# Side-chain replacements in a minibinder against a YopX family protein

This site on the YopX family protein from Mammaliicoccus sciuri sets exposed aromatic rings among acidic side chains. A binder must cover those rings while accommodating charges that are costly to remove from water.

Target sequence: MKNYKAFLRDWNKTVDVAEINFYDQTITWIDYDVWTKEHVKEIESFDDVEIMEPTGLMDNNDKYIYTKDIALDLFSNEYGEIVYKEGAYYLKVGEWYELLSDVNHSIKVHGNIFENKDLLGGR

Starting 66-residue minibinder: GVSASLEALAKNPEFREFLVEFWRSLRSEVLEVLEELDEKGDKEAEEAFRAAMAAVRRVLEDLLKQ

Folding the sequences together gives this model.
């Protein structure tokens, strides 16, 4: 089962989404409370997160690819961002767009634009 | 001149489609070469090929930019 991811701005981290509540405009995720040593469900407003959509494709390491991921293009050792554009998912390298389904087997996810934006700065 | 002819050609939809298909074919062929170089352990050649492909991508990007 493919799930959504979300970047939590207040926590400065990316998590797997456990639930999305469109009526309440919240997501939940499972945190590990190091003090109590228990897993807890945390709730975040849509306003405090950046949702990362599953593309349904896997990279060269069988890692699921999400929108706003940053991936290394093994073809050229360049980094690109995973974007949705005109009805499809793409690897965007600079201003060049590669249809994701054409290239997913030759890329590796290395991070995302929220945590690793410096990887894209080399262009 | 040659520059004006190249600019006109770069705006031609059929030529742009050709360049995209050319790139797709080039990517496929070069990935096979990279696999062979990896099997031989020739990391210097691998890096050189990858750098060359990055340069080609930049040239095509610049040529097709609106």
């Amino acid at each position: 089962m493919k799930n959504y991811k979300a970047f939590l701005r207040d926590w400065n981290k990316t998590v797997d989404v456990a639930e999305i509540n469109f009526y309440d405009q919240t997501i939940t995720w499972i945190d590990y409370d190091v003090w109590t040593k228990e897993h807890v469900k945390e709730i975040e407003s849509f306003d405090d997160v950046e949702i990362m959509e599953p593309t349904g494709l896997m990279d060269n390491n069988d890692k699921y690819i999400y929108t706003k991921d940053i991936a290394l293009d093994l073809f050229s050792n360049e980094y690109g961002e995973i974007v949705y554009k005109e009805g499809a998912y793409y690897l965007k390298v600079g201003e060049w767009y590669e249809l994701l389904s054409d290239v997913n087997h030759s890329i590796k996810v290395h991070g995302n634009i929220f945590e690793n934006k410096d990887l894209l700065g080399g262009r | 001149g040659v520059s004006a002819s190249l600019e006109a050609l770069a705006k031609n939809p059929e030529f742009r489609e050709f360049l995209v298909e050319f790139w797709r074919s080039l990517r496929s062929e070069v990935l096979e070469v990279l696999e062979e170089l990896d099997e031989k352990g020739d990391k210097e050649a691998e890096e050189a090929f990858r750098a060359a492909m990055a340069a080609v991508r930049r040239v095509l990007e610049d040529l097709l930019k609106q």

All structures and binding changes were computed by a predictive model, and none was measured. The binder faced the target's F75, W96 and neighboring carboxylates with helices 2 and 3. Each mutant was built from and compared with the reference, the best design up to that point.

## 1. R57Q

With R57Q adopted, the binder was predicted to bind far more loosely. Its R57, on helix 3, had formed salt bridges with target D73, E78 and E98 and lain against V93 and W96. The mutant had no reliable pose, probably because neutral glutamine could not balance that acidic cluster.

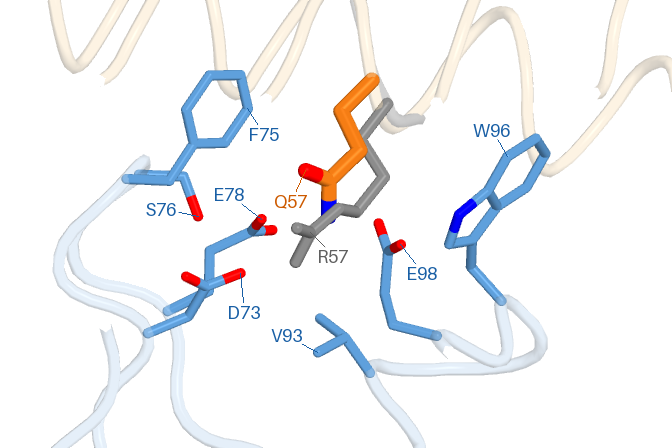
R57Q laid onto the earlier pose near target D73, E78 and E98, with the old side chain gray, the new one orange and target residues blue. Throughout, dashed lines are the polar contacts of just the one model drawn; the text goes by what most predictions agree on, which may be fewer bonds.

## 2. R58K

The binding prediction for R58K was a loss, and the pose became uncertain. Binder R58, on helix 3, had sat near the like charge of target R123. Lysine kept that charge, so the contacts did not explain the result.

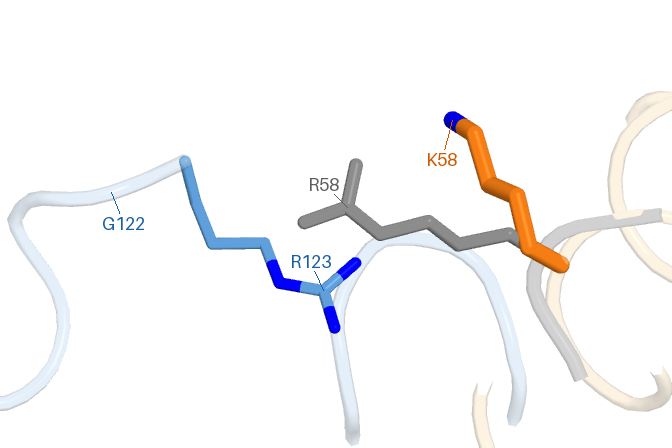
R58K with target G122 and R123.

## 3. R27N

With R27N, the binder ranked far below the reference in predicted binding. From helix 2, R27 had paired with target D73, hydrogen-bonded to S106 and rested on F75 and V103. No dependable pose emerged, suggesting that asparagine lacked the necessary reach and charge.

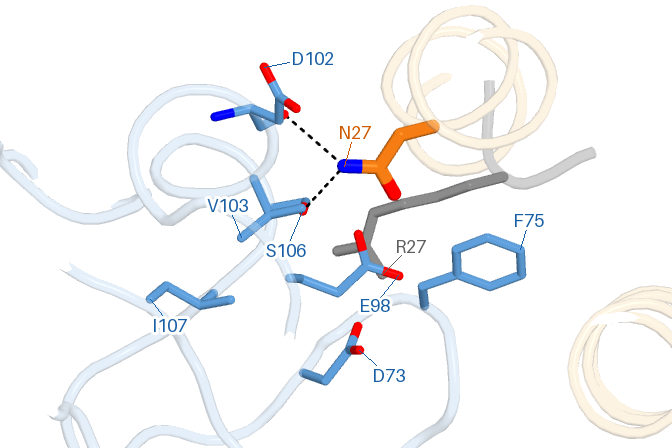
R27N with target D73, F75, V103 and S106.

## 4. R50Q/R57E

Once R50Q/R57E was introduced, modelled binding was far weaker, with no settled pose. Binder R50, on helix 3, had hydrogen-bonded to the backbone of target L74 and touched S76 and N77. Glutamate at binder position 57 would face three carboxylates, a plausible source of repulsion, although this mutant did not separate the replacements.

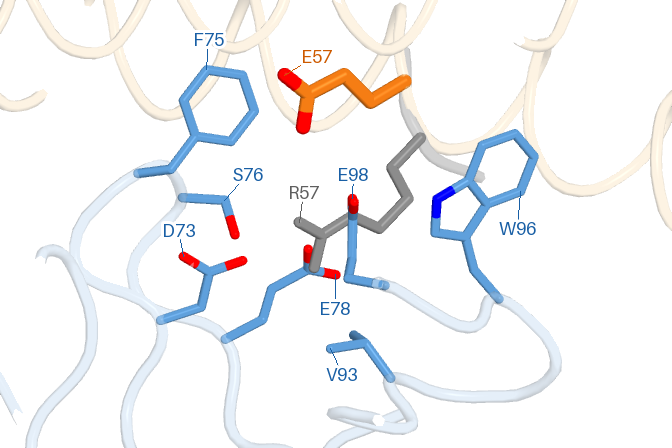
R57E laid onto the earlier pose near target D73, E78 and E98.

## 5. L60I

The computed result for L60I was a large loss of binding. Binder L60, on helix 3, had lain against target W96, whereas the mutant could not be placed reliably. Isoleucine is similarly hydrophobic, but its branch near the backbone may have suited the ring or the helix less well.

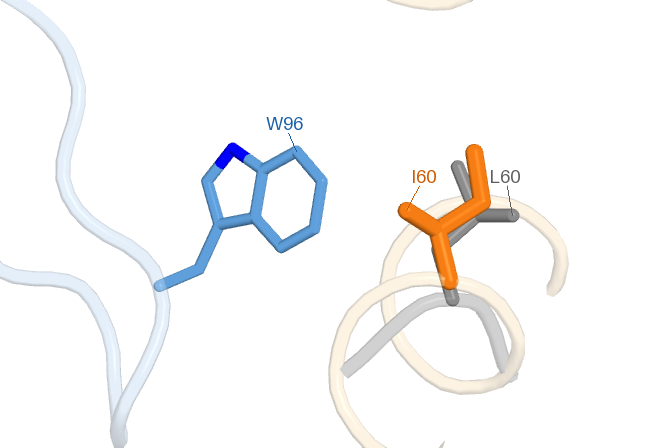
L60I laid onto the earlier pose beside target W96.

## 6. R24H/L31H

With R24H/L31H, predicted binding ranked alongside the reference, which was retained. On helix 2, R24 had formed a salt bridge with target D102, and L31 had touched F75 and S106. The mutant docked differently, with H24 against target E78 and H31 against E95 and W96, so it said little about histidine in the original pose.

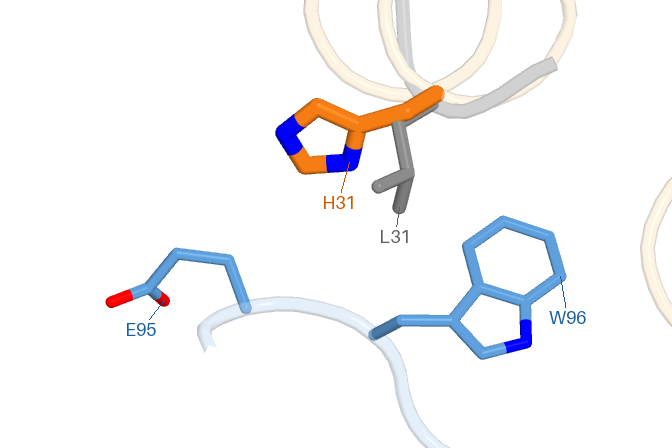
L31H with target E95 and W96, the old binder laid onto the new pose.

## 7. L31W

With L31W adopted, the binder was predicted to bind more tightly, and this mutant became the reference. Tryptophan kept leucine's contacts with target F75 and S106 and added L74 and H105. Its broad indole ring probably buried more of the surface around F75.

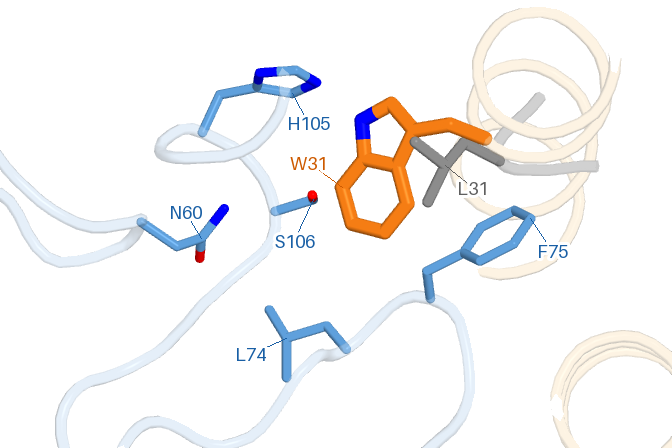
L31W with target L74, F75, H105 and S106.

## 8. R24P/R27K

The binding prediction for R24P/R27K was a large loss, without a credible pose. Binder R24 had paired with target D102, and R27 now bridged both D73 and E98. Proline could have distorted helix 2, while lysine offers fewer hydrogen bonds than arginine despite its charge. Either replacement might have been responsible.

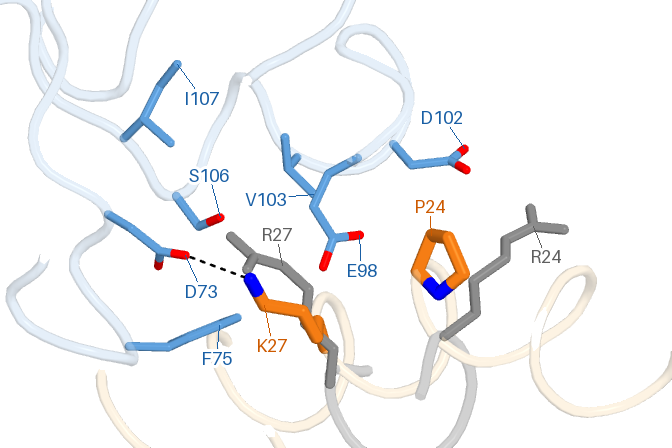
R24P/R27K with target D73, E98 and D102.

## 9. R57Q

With R57Q added to the W31 design, the binder ranked far below the reference in predicted binding and again lacked a reliable pose. The tryptophan apparently could not compensate for removing the salt bridges to target D73, E78 and E98.

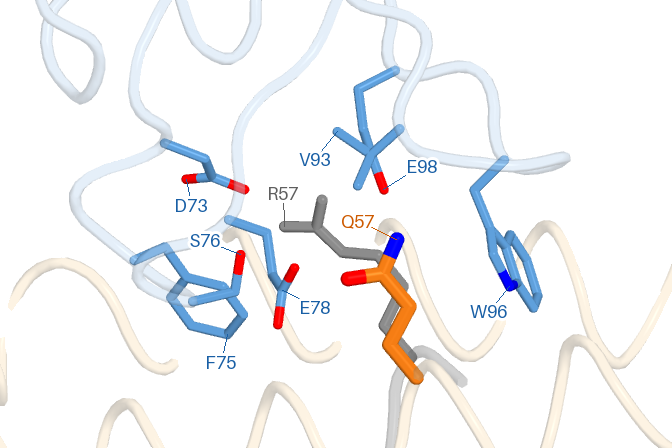
R57Q with target D73, E78, W96 and E98.

## 10. L26Q

Once L26Q was introduced, modelled binding weakened. Binder L26, on helix 2, had only grazed target F75, while Q26 made no consistent target contact and the pose changed. So small a contact hardly explained the loss; leucine may instead have supported the binder's own fold.

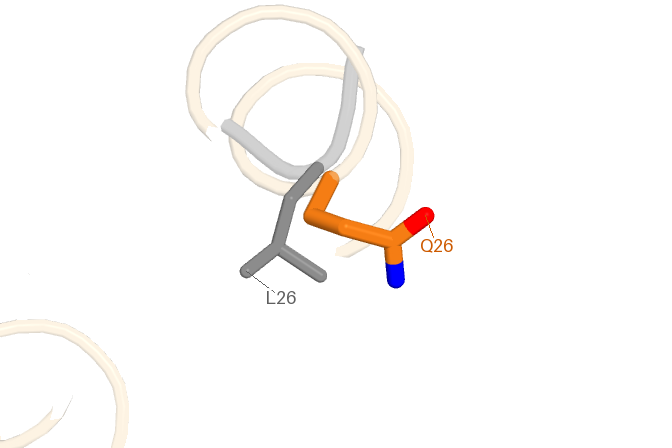
L26Q, the old binder laid onto the new pose, with no target residue close enough to draw.

## 11. E61D/L64M

The computed result for E61D/L64M, both on helix 3, was a loss of binding. Like E61, D61 touched target E95 and hydrogen-bonded to its backbone, but it lost the G94 contact and the R123 salt bridge. M64 still met target W96, as leucine had, while binder R50 lost a contact with F75. Aspartate's shorter reach may have mattered, but it was not tested alone.

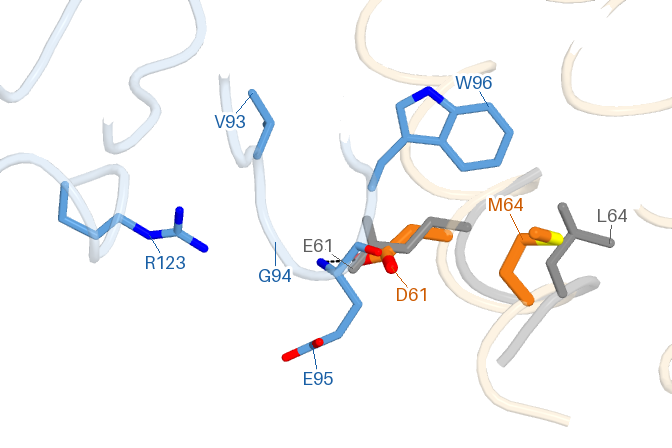
E61D/L64M with target G94, E95, W96 and R123.

## 12. V30M/M53F

With V30M/M53F, the binder ranked above the reference in predicted binding and replaced it. Binder positions 30, on helix 2, and 53, on helix 3, touched target F75 both before and after. The larger nonpolar side chains probably enclosed the ring more fully, although neither could be credited individually.

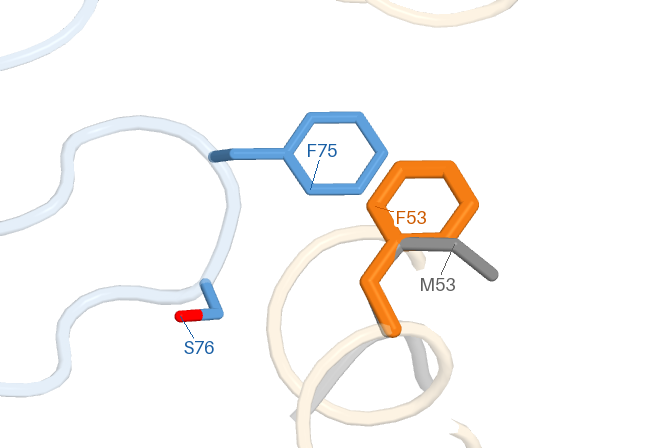
M53F with target F75 and S76.

## 13. R24W/E61L

With R24W/E61L adopted, the binder was expected to bind far more loosely, and its pose was unresolved. The replacements removed the charges that had paired binder R24 with target D102 and binder E61 with target R123. Leucine also could not reproduce the side-chain hydrogen bond to the target's E95 backbone. Any of these losses could have contributed.

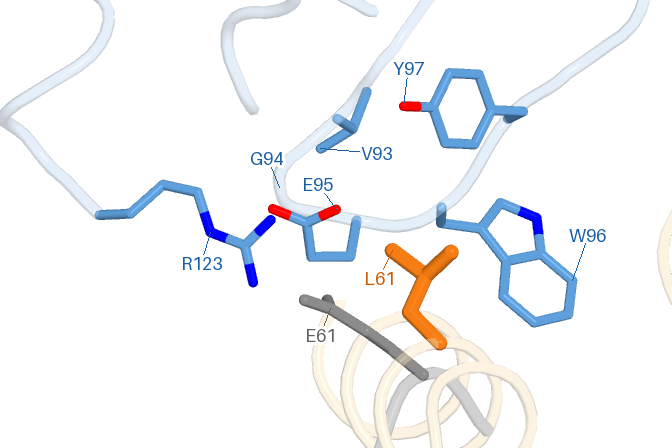
E61L laid onto the earlier pose near target G94, E95 and R123.

## 14. R50A/E61Q

The binding prediction for R50A/E61Q was a large loss, with no trustworthy pose. Alanine could not match the hydrogen bond from binder R50 to the target's L74 backbone, or probably its packing against F75, S76 and N77. Glutamine retained glutamate's length but not its charge opposite target R123. The two effects remained entangled.

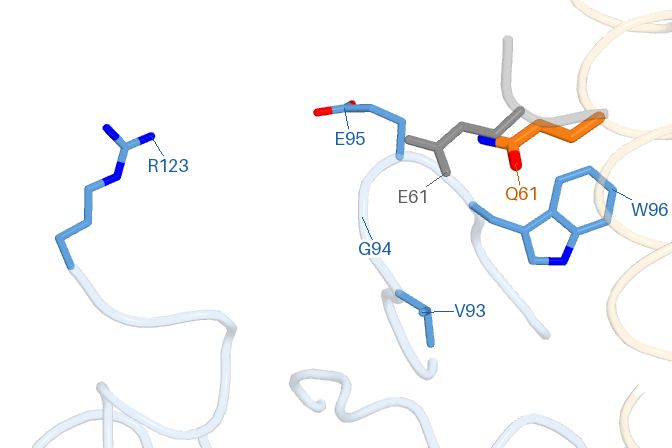
E61Q with target G94, E95 and R123.

## 15. L26Y

With L26Y, the binder ranked far below the reference in predicted binding and could not be docked reliably. Leucine's marginal contact with target F75 again offered little explanation. Together with L26Q, this suggested that the binder's own packing called for a nonpolar side chain of moderate size.

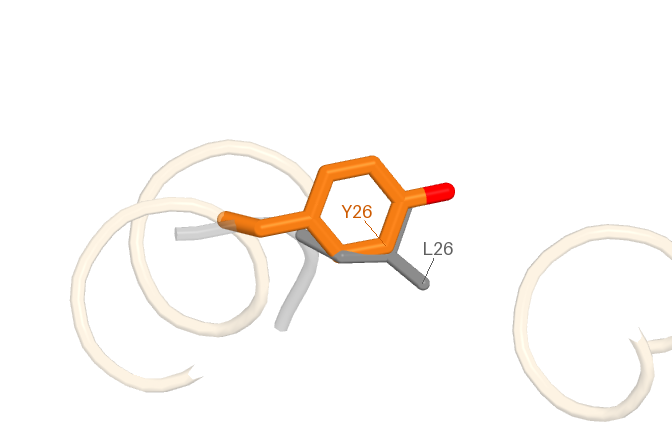
L26Y, with no target residue close enough to draw.

## 16. L60R

Once L60R was introduced, modelled binding was far weaker and the pose uncertain. A long, charged side chain replaced the leucine that had covered target W96. Since isoleucine had also fared badly, the position appeared to depend on leucine's shape, beyond hydrophobicity alone.

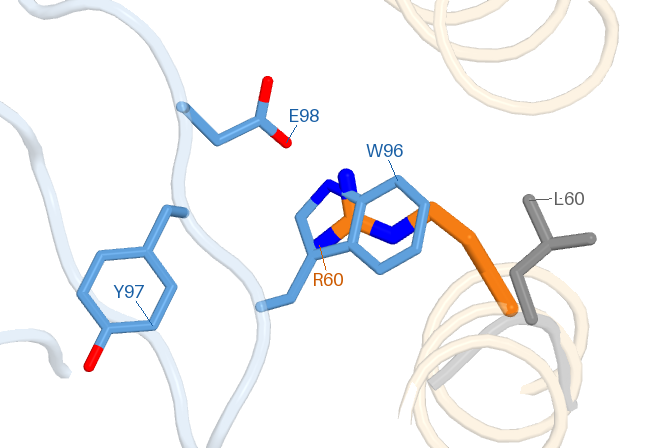
L60R laid onto the earlier pose near target W96, Y97 and E98.

## 17. R50Q

The computed result for R50Q was a gain in binding, and the mutant became the reference. Glutamine preserved the hydrogen bond to the target's L74 backbone and the contacts with F75, S76 and N77, so the contacts did not explain the gain. Arginine had formed no salt bridge here, and a neutral donor may have been cheaper to bury. In hindsight, R57E probably caused the loss in mutant 4, although the background differed.

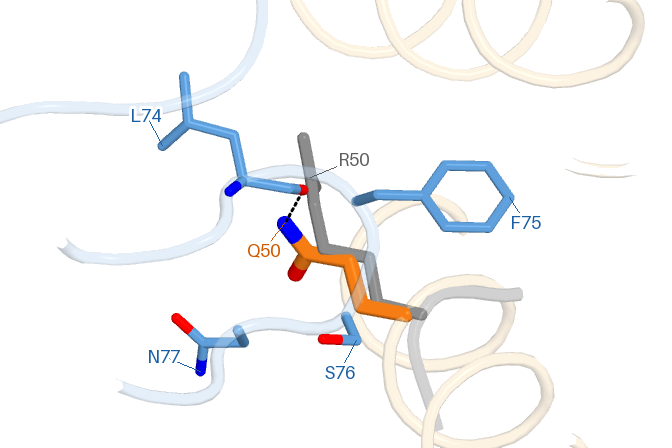
R50Q with target L74, F75, S76 and N77.

## The final design and what the target favors

The best design carried V30M/L31W/R50Q/M53F. Its interface was modelled with confidence, and its predicted binding ranked far above that of the start.

Final sequence: GVSASLEALAKNPEFREFLVEFWRSLRSEMWEVLEELDEKGDKEAEEAFQAAFAAVRRVLEDLLKQ

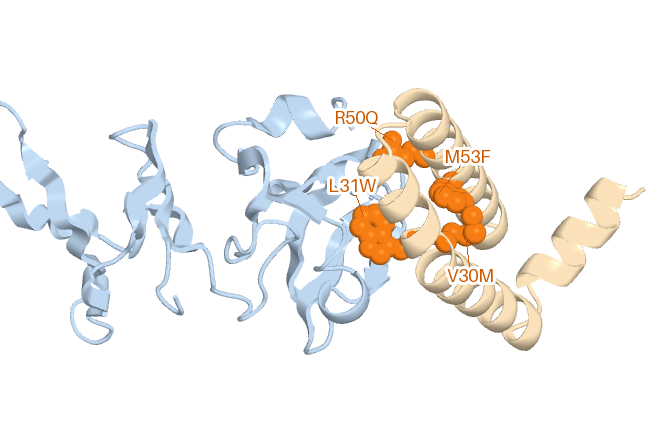
The final complex, with the target pale blue, the binder pale orange and side chains that differ from the start as orange spheres.

The predictions favored large hydrophobic side chains around target F75: tryptophan at binder position 31, and methionine and phenylalanine together at 30 and 53. Binder W23 and L34, which were never varied, also touched this ring. Target W96 was covered by binder W23, R57, L60 and L64, with leucine preferred at 60.

The acidic patch favored arginine at binder positions 27 and 57, both paired with target D73 and E98, and the latter also with E78. In the final model, binder R58 also paired with target E78, and R24 with D102. Hydrogen bonds to the target backbone came from binder Q50, preferred over arginine, and E61. Positions 24 and 61 were changed only alongside other replacements, so their requirements remained less certain.

The predictions argued against shortening or neutralizing binder R27 and R57, placing an acid opposite the target's carboxylates, or putting glutamine or tyrosine at binder position 26. They also cautioned against assuming that conservative replacements are harmless, since both L60I and R58K weakened modelled binding.